Antibody Fv variants against a SirA-like protein

The target was a SirA-like protein from Eubacteriales.

Target sequence: MYELDCLGDMCPIPIMKLKQCKQIKEKGGQLKLVTDHSCVVESISDYCRKQKLQIHVVEPMNGIWELYIEN

Starting Fv: VH: EVQLVQSGAEVKKPGSSVKVSCKASGYTFTSYHMHWVRQAPGQGLEWIGEIYTADGKANYNQKFKDRATLTVDKSTSTAYMELSSLRSEDTAVYYCARWYYDDDTEEATAIWGQGTLVTVSS VL: DIQMTQSPSSVSASVGDRVTITCKASQGDPYLTAWYQQKPGKSPKLLIYAADGLPSGVPSRFSDSGSGTDFTLTISSLQPEDFATYFCQQWGIYGLTFGGGTKVEIK

The predicted pose of the binder on its target:
């Protein structure tokens, strides 16, 4: 699975990276986004809801989020 | 209309602290970051930090992290920047700014406060 | 930390001239760059942002370009209202970084 490393990235950078990502543009496309900013979790979740993308969020360490996104 | 209105000019002595306020109106305060930027007379712009108003988490320019504190008051839609241990080189206009990128329209906006002059002199 | 080196520091030009302002980042990662215009005694105004974005109401004479660590703002035909100082900005993992500014003076 493609991993989009957004550790240290401030908003709005991760959403811009996600929108440029070819791996999510086609049906059945999948990726994992990693962030340490809660605003990123909020913005990406909202984007996925609007775009009808499936999203699953886990927090494997305090303040580190992994966002699993599927088209 | 989206507006950011800052507190008035201040004159401070070296070693003291200043707290500048930035009152937001015309938008949902808790949906955006607030940035703080300063500009010394005749100089360029220098980023102090940002705060996410929903959770109060701040990120600082390393230069300021030991002296700057960013806070918010959600009930009054007001952001604050406090700078301690003031020196003469801290004399500057201090701005709050809301930068926003709308992923639906792919447009960016930037709204700046009017600036607050802080003068540090003995 | 990313450093933004902006040049020139000032330029004197006539109405109708083409003006080019450059910024160079110390490291390449240009997911978002922006240019601001600031007139004397006023707050900065977002003028243009990187790649896919022109803010509504920005005149078409303003354009930007970038490659790797090098970014430019071009004013294709300078107008009297373009007398101002211009700043580049970059967003990255180290926070926001501004260039030193370029003062554009009308001859």
């Amino acid at each position: 699975m493609y991993e989009l490393d957004c550790l240290g990235d401030m908003c709005p950078i991760p959403i811009m990276k996600l929108k440029q990502c070819k791996q999510i543009k086609e049906k059945g496309g999948q990726l994992k986004l990693v962030t340490d900013h809660s605003c990123v979790v909020e913005s990406i979740s909202d984007y996925c809801r609007k775009q009808k993308l499936q999203i699953h969020v886990v927090e494997p360490m305090n303040g580190i989020w992994e966002l699993y996104i599927e088209n | 209309e989206v507006q950011l209105v800052q507190s008035g000019a201040e004159v401070k002595k070296p070693g003291s602290s200043v707290k500048v306020s930035c009152k937001a109106s015309g938008y949902t305060f808790t949906s955006y970051h607030m940035h703080w930027v300063r500009q010394a007379p005749g100089q360029g712009l220098e980023w102090i930090g940002e705060i996410y108003t929903a959770d109060g988490k701040a990120n600082y320019n390393q230069k300021f992290k030991d002296r700057a504190t960013l806070t918010v008051d959600k009930s009054t839609s007001t952001a604050y920047m406090e700078l301690s241990s003031l020196r003469s080189e801290d004399t500057a206009v201090y701005y709050c700014a809301r930068w926003y990128y709308d992923d639906d329209t792919e447009e960016a906006t930037a709204i700046w406060g009017q600036g607050t002059l802080v003068t540090v002199s003995s | 930390d990313i450093q933004m080196t902006q040049s020139p520091s000032s330029v004197s030009a006539s109405v109708g001239d083409r003006v080019t302002i450059t910024c160079k980042a110390s490291q390449g990662d240009p997911y978002l760059t922006a240019w601001y215009q600031q007139k004397p005694g006023k707050s900065p105004k977002l003028l243009i942002y990187a790649a896919d974005g022109l803010p509504s109401g920005v005149p078409s004479r303003f354009s930007d370009s970038g490659s790797g660590t090098d970014f430019t703002l071009t004013i294709s035909s300078l107008q009297p209202e373009d007398f101002a100082t211009y700043f580049c900005q970059q967003w990255g993992i180290y926070g926001l970084t501004f260039g030193g500014g370029t003062k554009v003076e009308i001859k």

Every structure and every effect on binding described here came from computation, not from an experiment.

The first variant was HC D103E + LC Y31T (HC and LC mark the binder's heavy and light chains, each numbered sequentially). The starting Fv had no reliable placement on the target, so the old residues' contacts were unknown. The variant was a poorer predicted binder, and its own placement was too uncertain to show why. The start remained the template, meaning the best design so far.

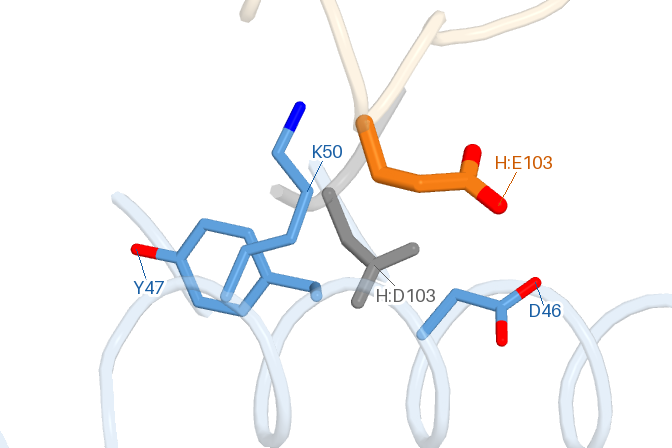
HC D103E near target D46, Y47 and K50, with the old binder laid onto the new pose, the old side chain gray, the new one orange and the target blue. Only one of the repeated predictions is pictured each time, with dashes for its possible hydrogen bonds; the description keeps to bonds found in a majority of the models.

Next came HC E50I + LC W91V, in CDR-H2 and CDR-L3, again with no known contacts. This pair came out behind in the prediction and was dropped. The model still offered no trustworthy interface to explain the result.

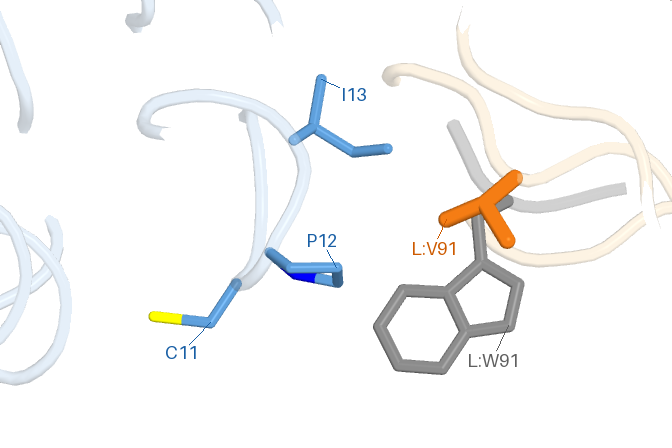
LC W91V beside target C11, P12 and I13.

HC E106D + LC Y31M shortened a CDR-H3 acid and replaced a CDR-L1 ring with a flexible side chain, both at positions without known partners. It was predicted to bind more tightly and became the template. The complex now had a well-defined arrangement, with HC D106 forming a salt bridge to target K19 and LC M31 lying against target K17 and Q20. Either contact could have helped anchor the Fv.

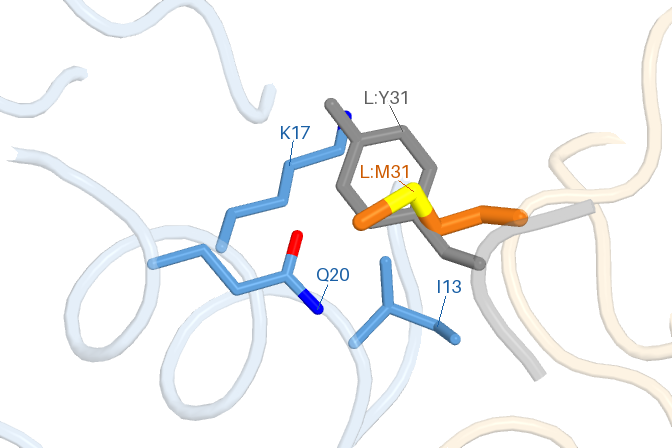
LC Y31M with target I13, K17 and Q20.

HC Y101F + LC M31T changed a tyrosine that covered target P12, I15 and M16, along with the methionine next to target K17 and Q20. The variant came out far behind in the prediction and lost its defined placement. Threonine may have been too short to replace methionine, or the tyrosine hydroxyl may have mattered.

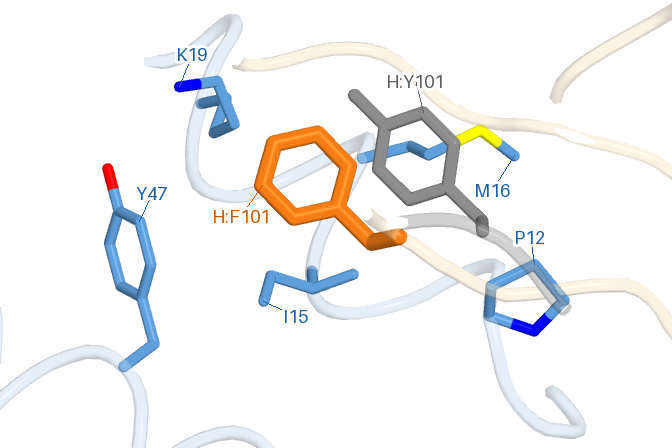
HC Y101F with target P12, I15, M16, K19 and Y47.

In HC E50F + LC I93Y, the old glutamate touched target M10 and the old isoleucine touched target G8. The swaps were predicted to destabilize the complex. No dependable contacts could be read, so crowding by the two added rings was only a possible explanation.

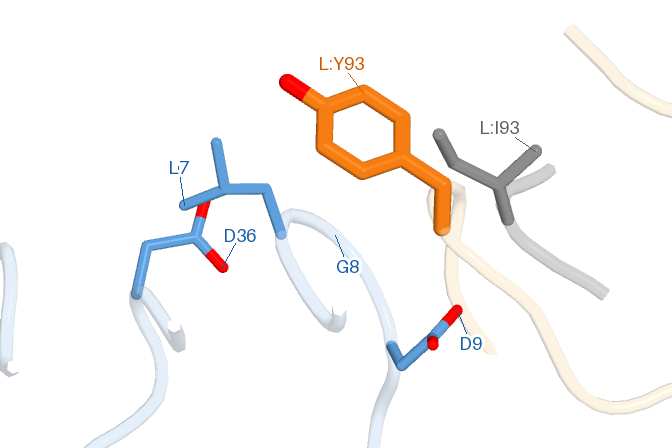
LC I93Y near target L7, G8, D9 and D36.

HC Y52K + HC W99L replaced two aromatics. HC Y52 had rested on target C39 and E42, hydrogen-bonding to the latter, while HC W99 had met target P12 and M16. This was a much poorer predicted binder, with no settled orientation. Lysine might have paired with target E42, but any such attraction apparently could not make up for losing two broad packing surfaces.

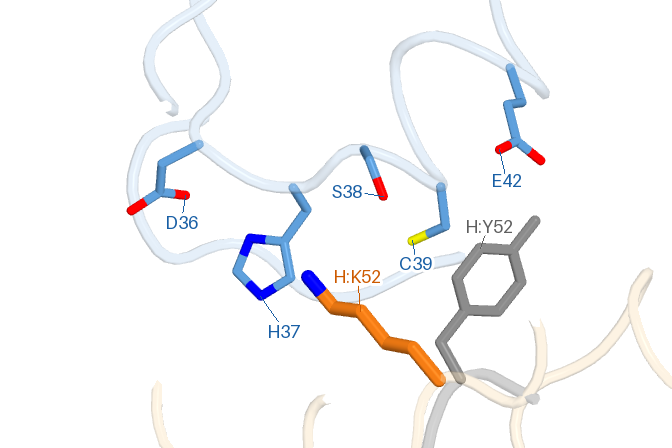
HC Y52K laid onto the earlier design's pose, near target H37, S38, C39 and E42.

The single swap HC D55R altered a CDR-H2 aspartate that hydrogen-bonded to target S38. The variant was predicted to bind far more weakly and could not be placed reliably. A short carboxylate readily accepts a hydrogen bond from serine, and the long, positive arginine probably offered neither the shape nor the chemistry to substitute.

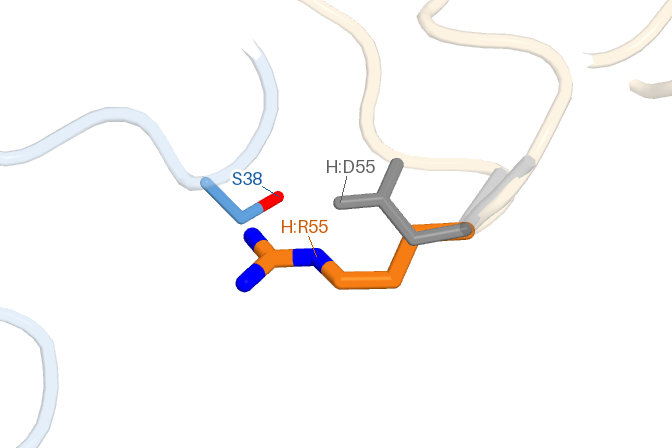
HC D55R laid onto the earlier design's pose, beside target S38.

LC G95S added a small side chain to a CDR-L3 position that only grazed target M10. It came out ahead in the prediction and was carried forward. Serine made just as little contact, but neighboring LC Y94 gained a backbone-to-backbone hydrogen bond with target G8. Replacing the flexible glycine may have favored a loop shape suited to that bond.

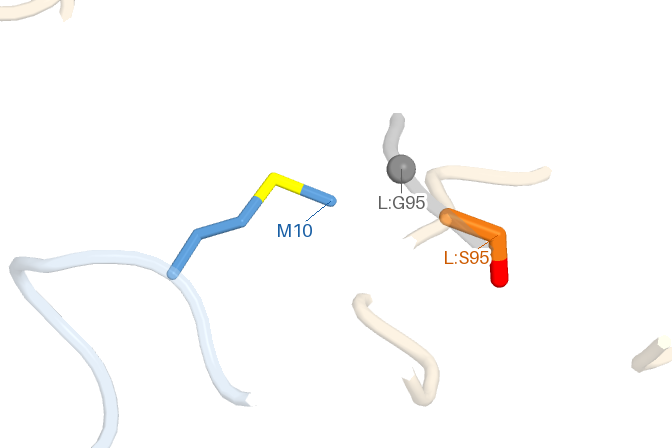
LC G95S next to target M10.

LC S95M then put a longer side chain at the same spot, on the fringe of target M10. Predicted binding was essentially unchanged, and the template kept serine. Methionine also scarcely reached the target, which suggested that this position mattered more for loop shape than for direct packing.

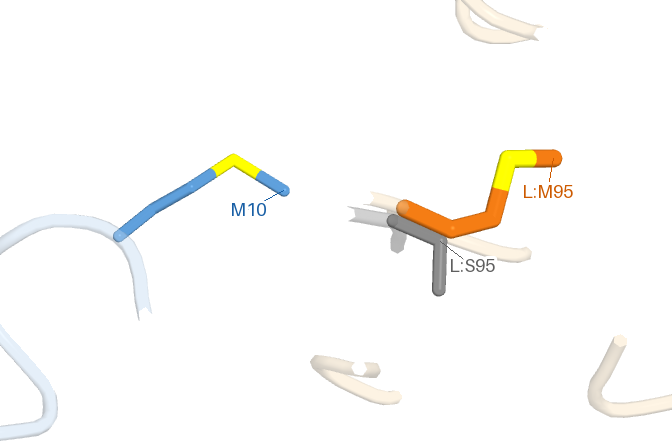
LC S95M next to target M10.

HC S31R + LC I93K introduced two positive charges, where serine had no steady partner and isoleucine sat against target G8. The pair was predicted to stabilize the complex and joined the template. HC R31 formed a salt bridge with target D46. LC K93 lay along target G8 and D9, formed a salt bridge with D9 and hydrogen-bonded to the target backbone at D5 and L7. These polar gains seemed to outweigh its closeness to the like-charged target K17, though neither swap was tested alone.

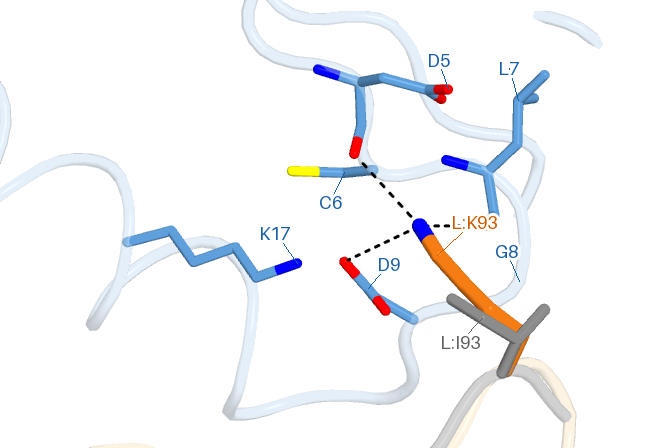
LC I93K with target D5, L7, G8, D9 and K17.

LC Y49F + LC A51I changed a framework tyrosine that brushed target M16 and a CDR-L2 alanine with no lasting contact. The result was a better predicted binder and the next template. LC F49 now packed against target M16, while LC I51 still had no steady partner. Elsewhere, HC N59 gained contact with target M10 and LC W91 with target P12, whereas LC M31 lost target Q20 and LC K93 lost its bond to target D5. Removing the hydroxyl plausibly suited the nonpolar methionine, but isoleucine could also have helped indirectly.

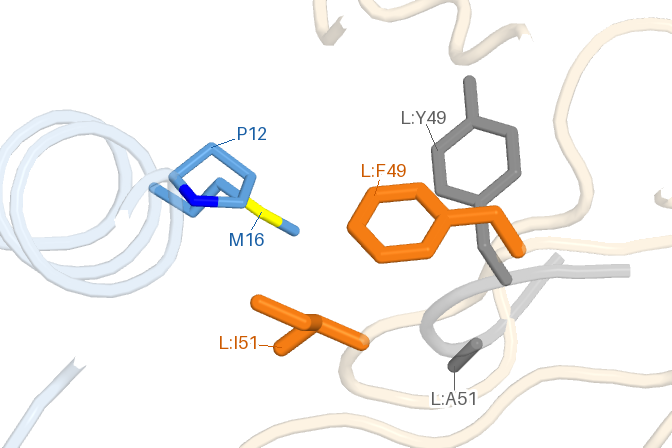
LC Y49F + LC A51I with target P12 and M16.

LC M31Y restored the starting residue where methionine now touched target D9, I13 and K17. It was predicted to bind more weakly, so methionine stayed. Tyrosine held no steady contact, and HC N59 lost its packing against target M10. A flexible chain probably fitted this surface better than a rigid ring, hinting that LC Y31M had contributed to the earlier paired gain.

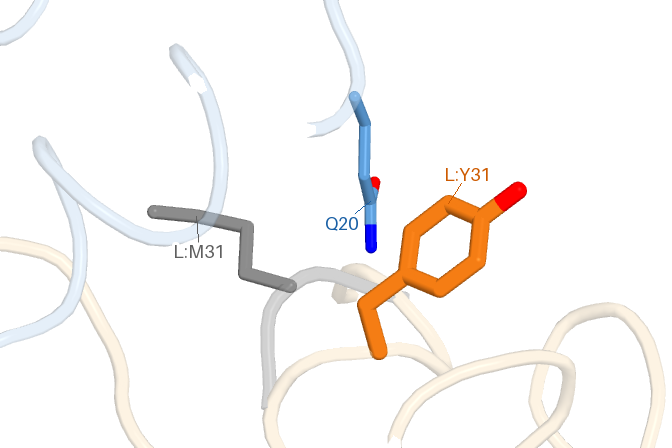
LC M31Y near target Q20, with the old binder laid onto the new pose.

HC D55T + LC K93Y replaced the aspartate bonded to target S38 and the lysine that engaged target L7, G8 and D9. The prediction put this variant far behind. Threonine hardly reached target S38, and tyrosine lay on target L7 and G8 without the lysine's hydrogen bond or salt bridge. HC H33 also lost target C11, and HC N59 lost target M10 and H37. A new salt bridge from HC R31 to target E42 and packing of HC Y101 against target K19 did not compensate. The missing polar bonds were a likely cause, though the two swaps' shares were unknown.

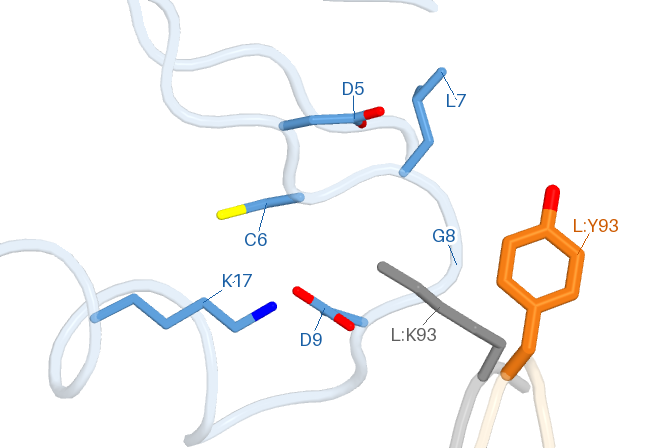
LC K93Y with target D5, L7, G8, D9 and K17.

LC Y94L changed a residue that touched target G8, D36 and H37, with a hydrogen bond to D36 and a backbone bond to G8. It came out about level in the prediction, and the template kept tyrosine. Leucine retained only the packing and backbone bond with target G8, so those were probably the more important interactions.

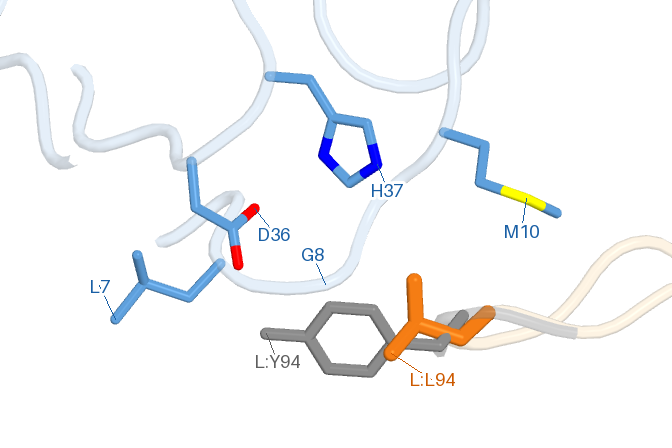
LC Y94L with target G8, M10, D36 and H37.

In HC Y101F + LC L32Y, the old tyrosine covered target P12, I15 and M16, and the old leucine met target I13 and M16. The pair was predicted to destabilize the complex and was not kept. HC F101 retained the same partners, while LC Y32 traded target M16 for K17. HC Y52 gained target S38, and HC N59 lost target M10. Poorer packing around target M16 was a plausible cause, but the missing hydroxyl at HC 101 could not be excluded.

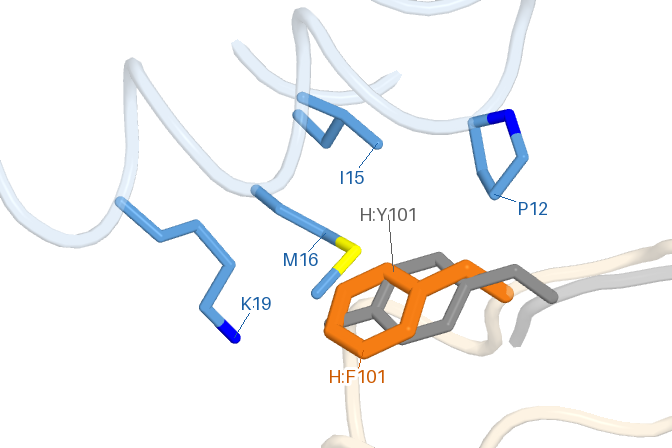
HC Y101F with target P12, I15, M16 and K19.

The best design overall therefore carried HC S31R + HC E106D + LC Y31M + LC Y49F + LC A51I + LC I93K + LC G95S. It was a far better predicted binder than the start, with a confidently modelled interface.

Final Fv: VH: EVQLVQSGAEVKKPGSSVKVSCKASGYTFTRYHMHWVRQAPGQGLEWIGEIYTADGKANYNQKFKDRATLTVDKSTSTAYMELSSLRSEDTAVYYCARWYYDDDTDEATAIWGQGTLVTVSS VL: DIQMTQSPSSVSASVGDRVTITCKASQGDPMLTAWYQQKPGKSPKLLIFAIDGLPSGVPSRFSDSGSGTDFTLTISSLQPEDFATYFCQQWGKYSLTFGGGTKVEIK

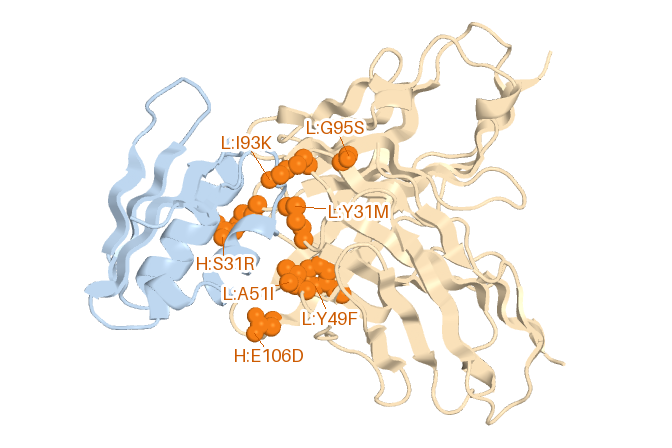
The whole final complex, with the target pale blue, the binder pale orange and the side chains that differ from the start as orange spheres.

Taken together, the predictions favored aromatic and other nonpolar side chains over the target's hydrophobic patch of M10, P12, I13, I15 and M16. HC W47, W99 and Y101 and LC L32, F49 and W91 supplied that cover, with flexible LC M31 beside them and HC E50 and N59 also touching target M10.

Around that patch, they favored matched polar partners: aspartate at HC 55 for target S38, tyrosine at HC 52 for target E42, acids at HC 103, 104 and 106 for target K50 and K19, and lysine at LC 93 for target D9. HC R31 was less certain, since its salt bridge was not among the final contacts. In CDR-L3, the backbone bond to target G8 appeared to matter more than side-chain size, with tyrosine or leucine accepted at LC 94 and serine or methionine at LC 95.

The clearest things to avoid in the predictions were arginine at HC 55, tyrosine at LC 31 and glycine at LC 95. Removing the rings at HC 52, HC 99 or LC 91, making HC 50 hydrophobic, and using phenylalanine at HC 101, threonine at LC 31 or tyrosine at LC 32 or 93 also fared poorly, but only as parts of paired swaps.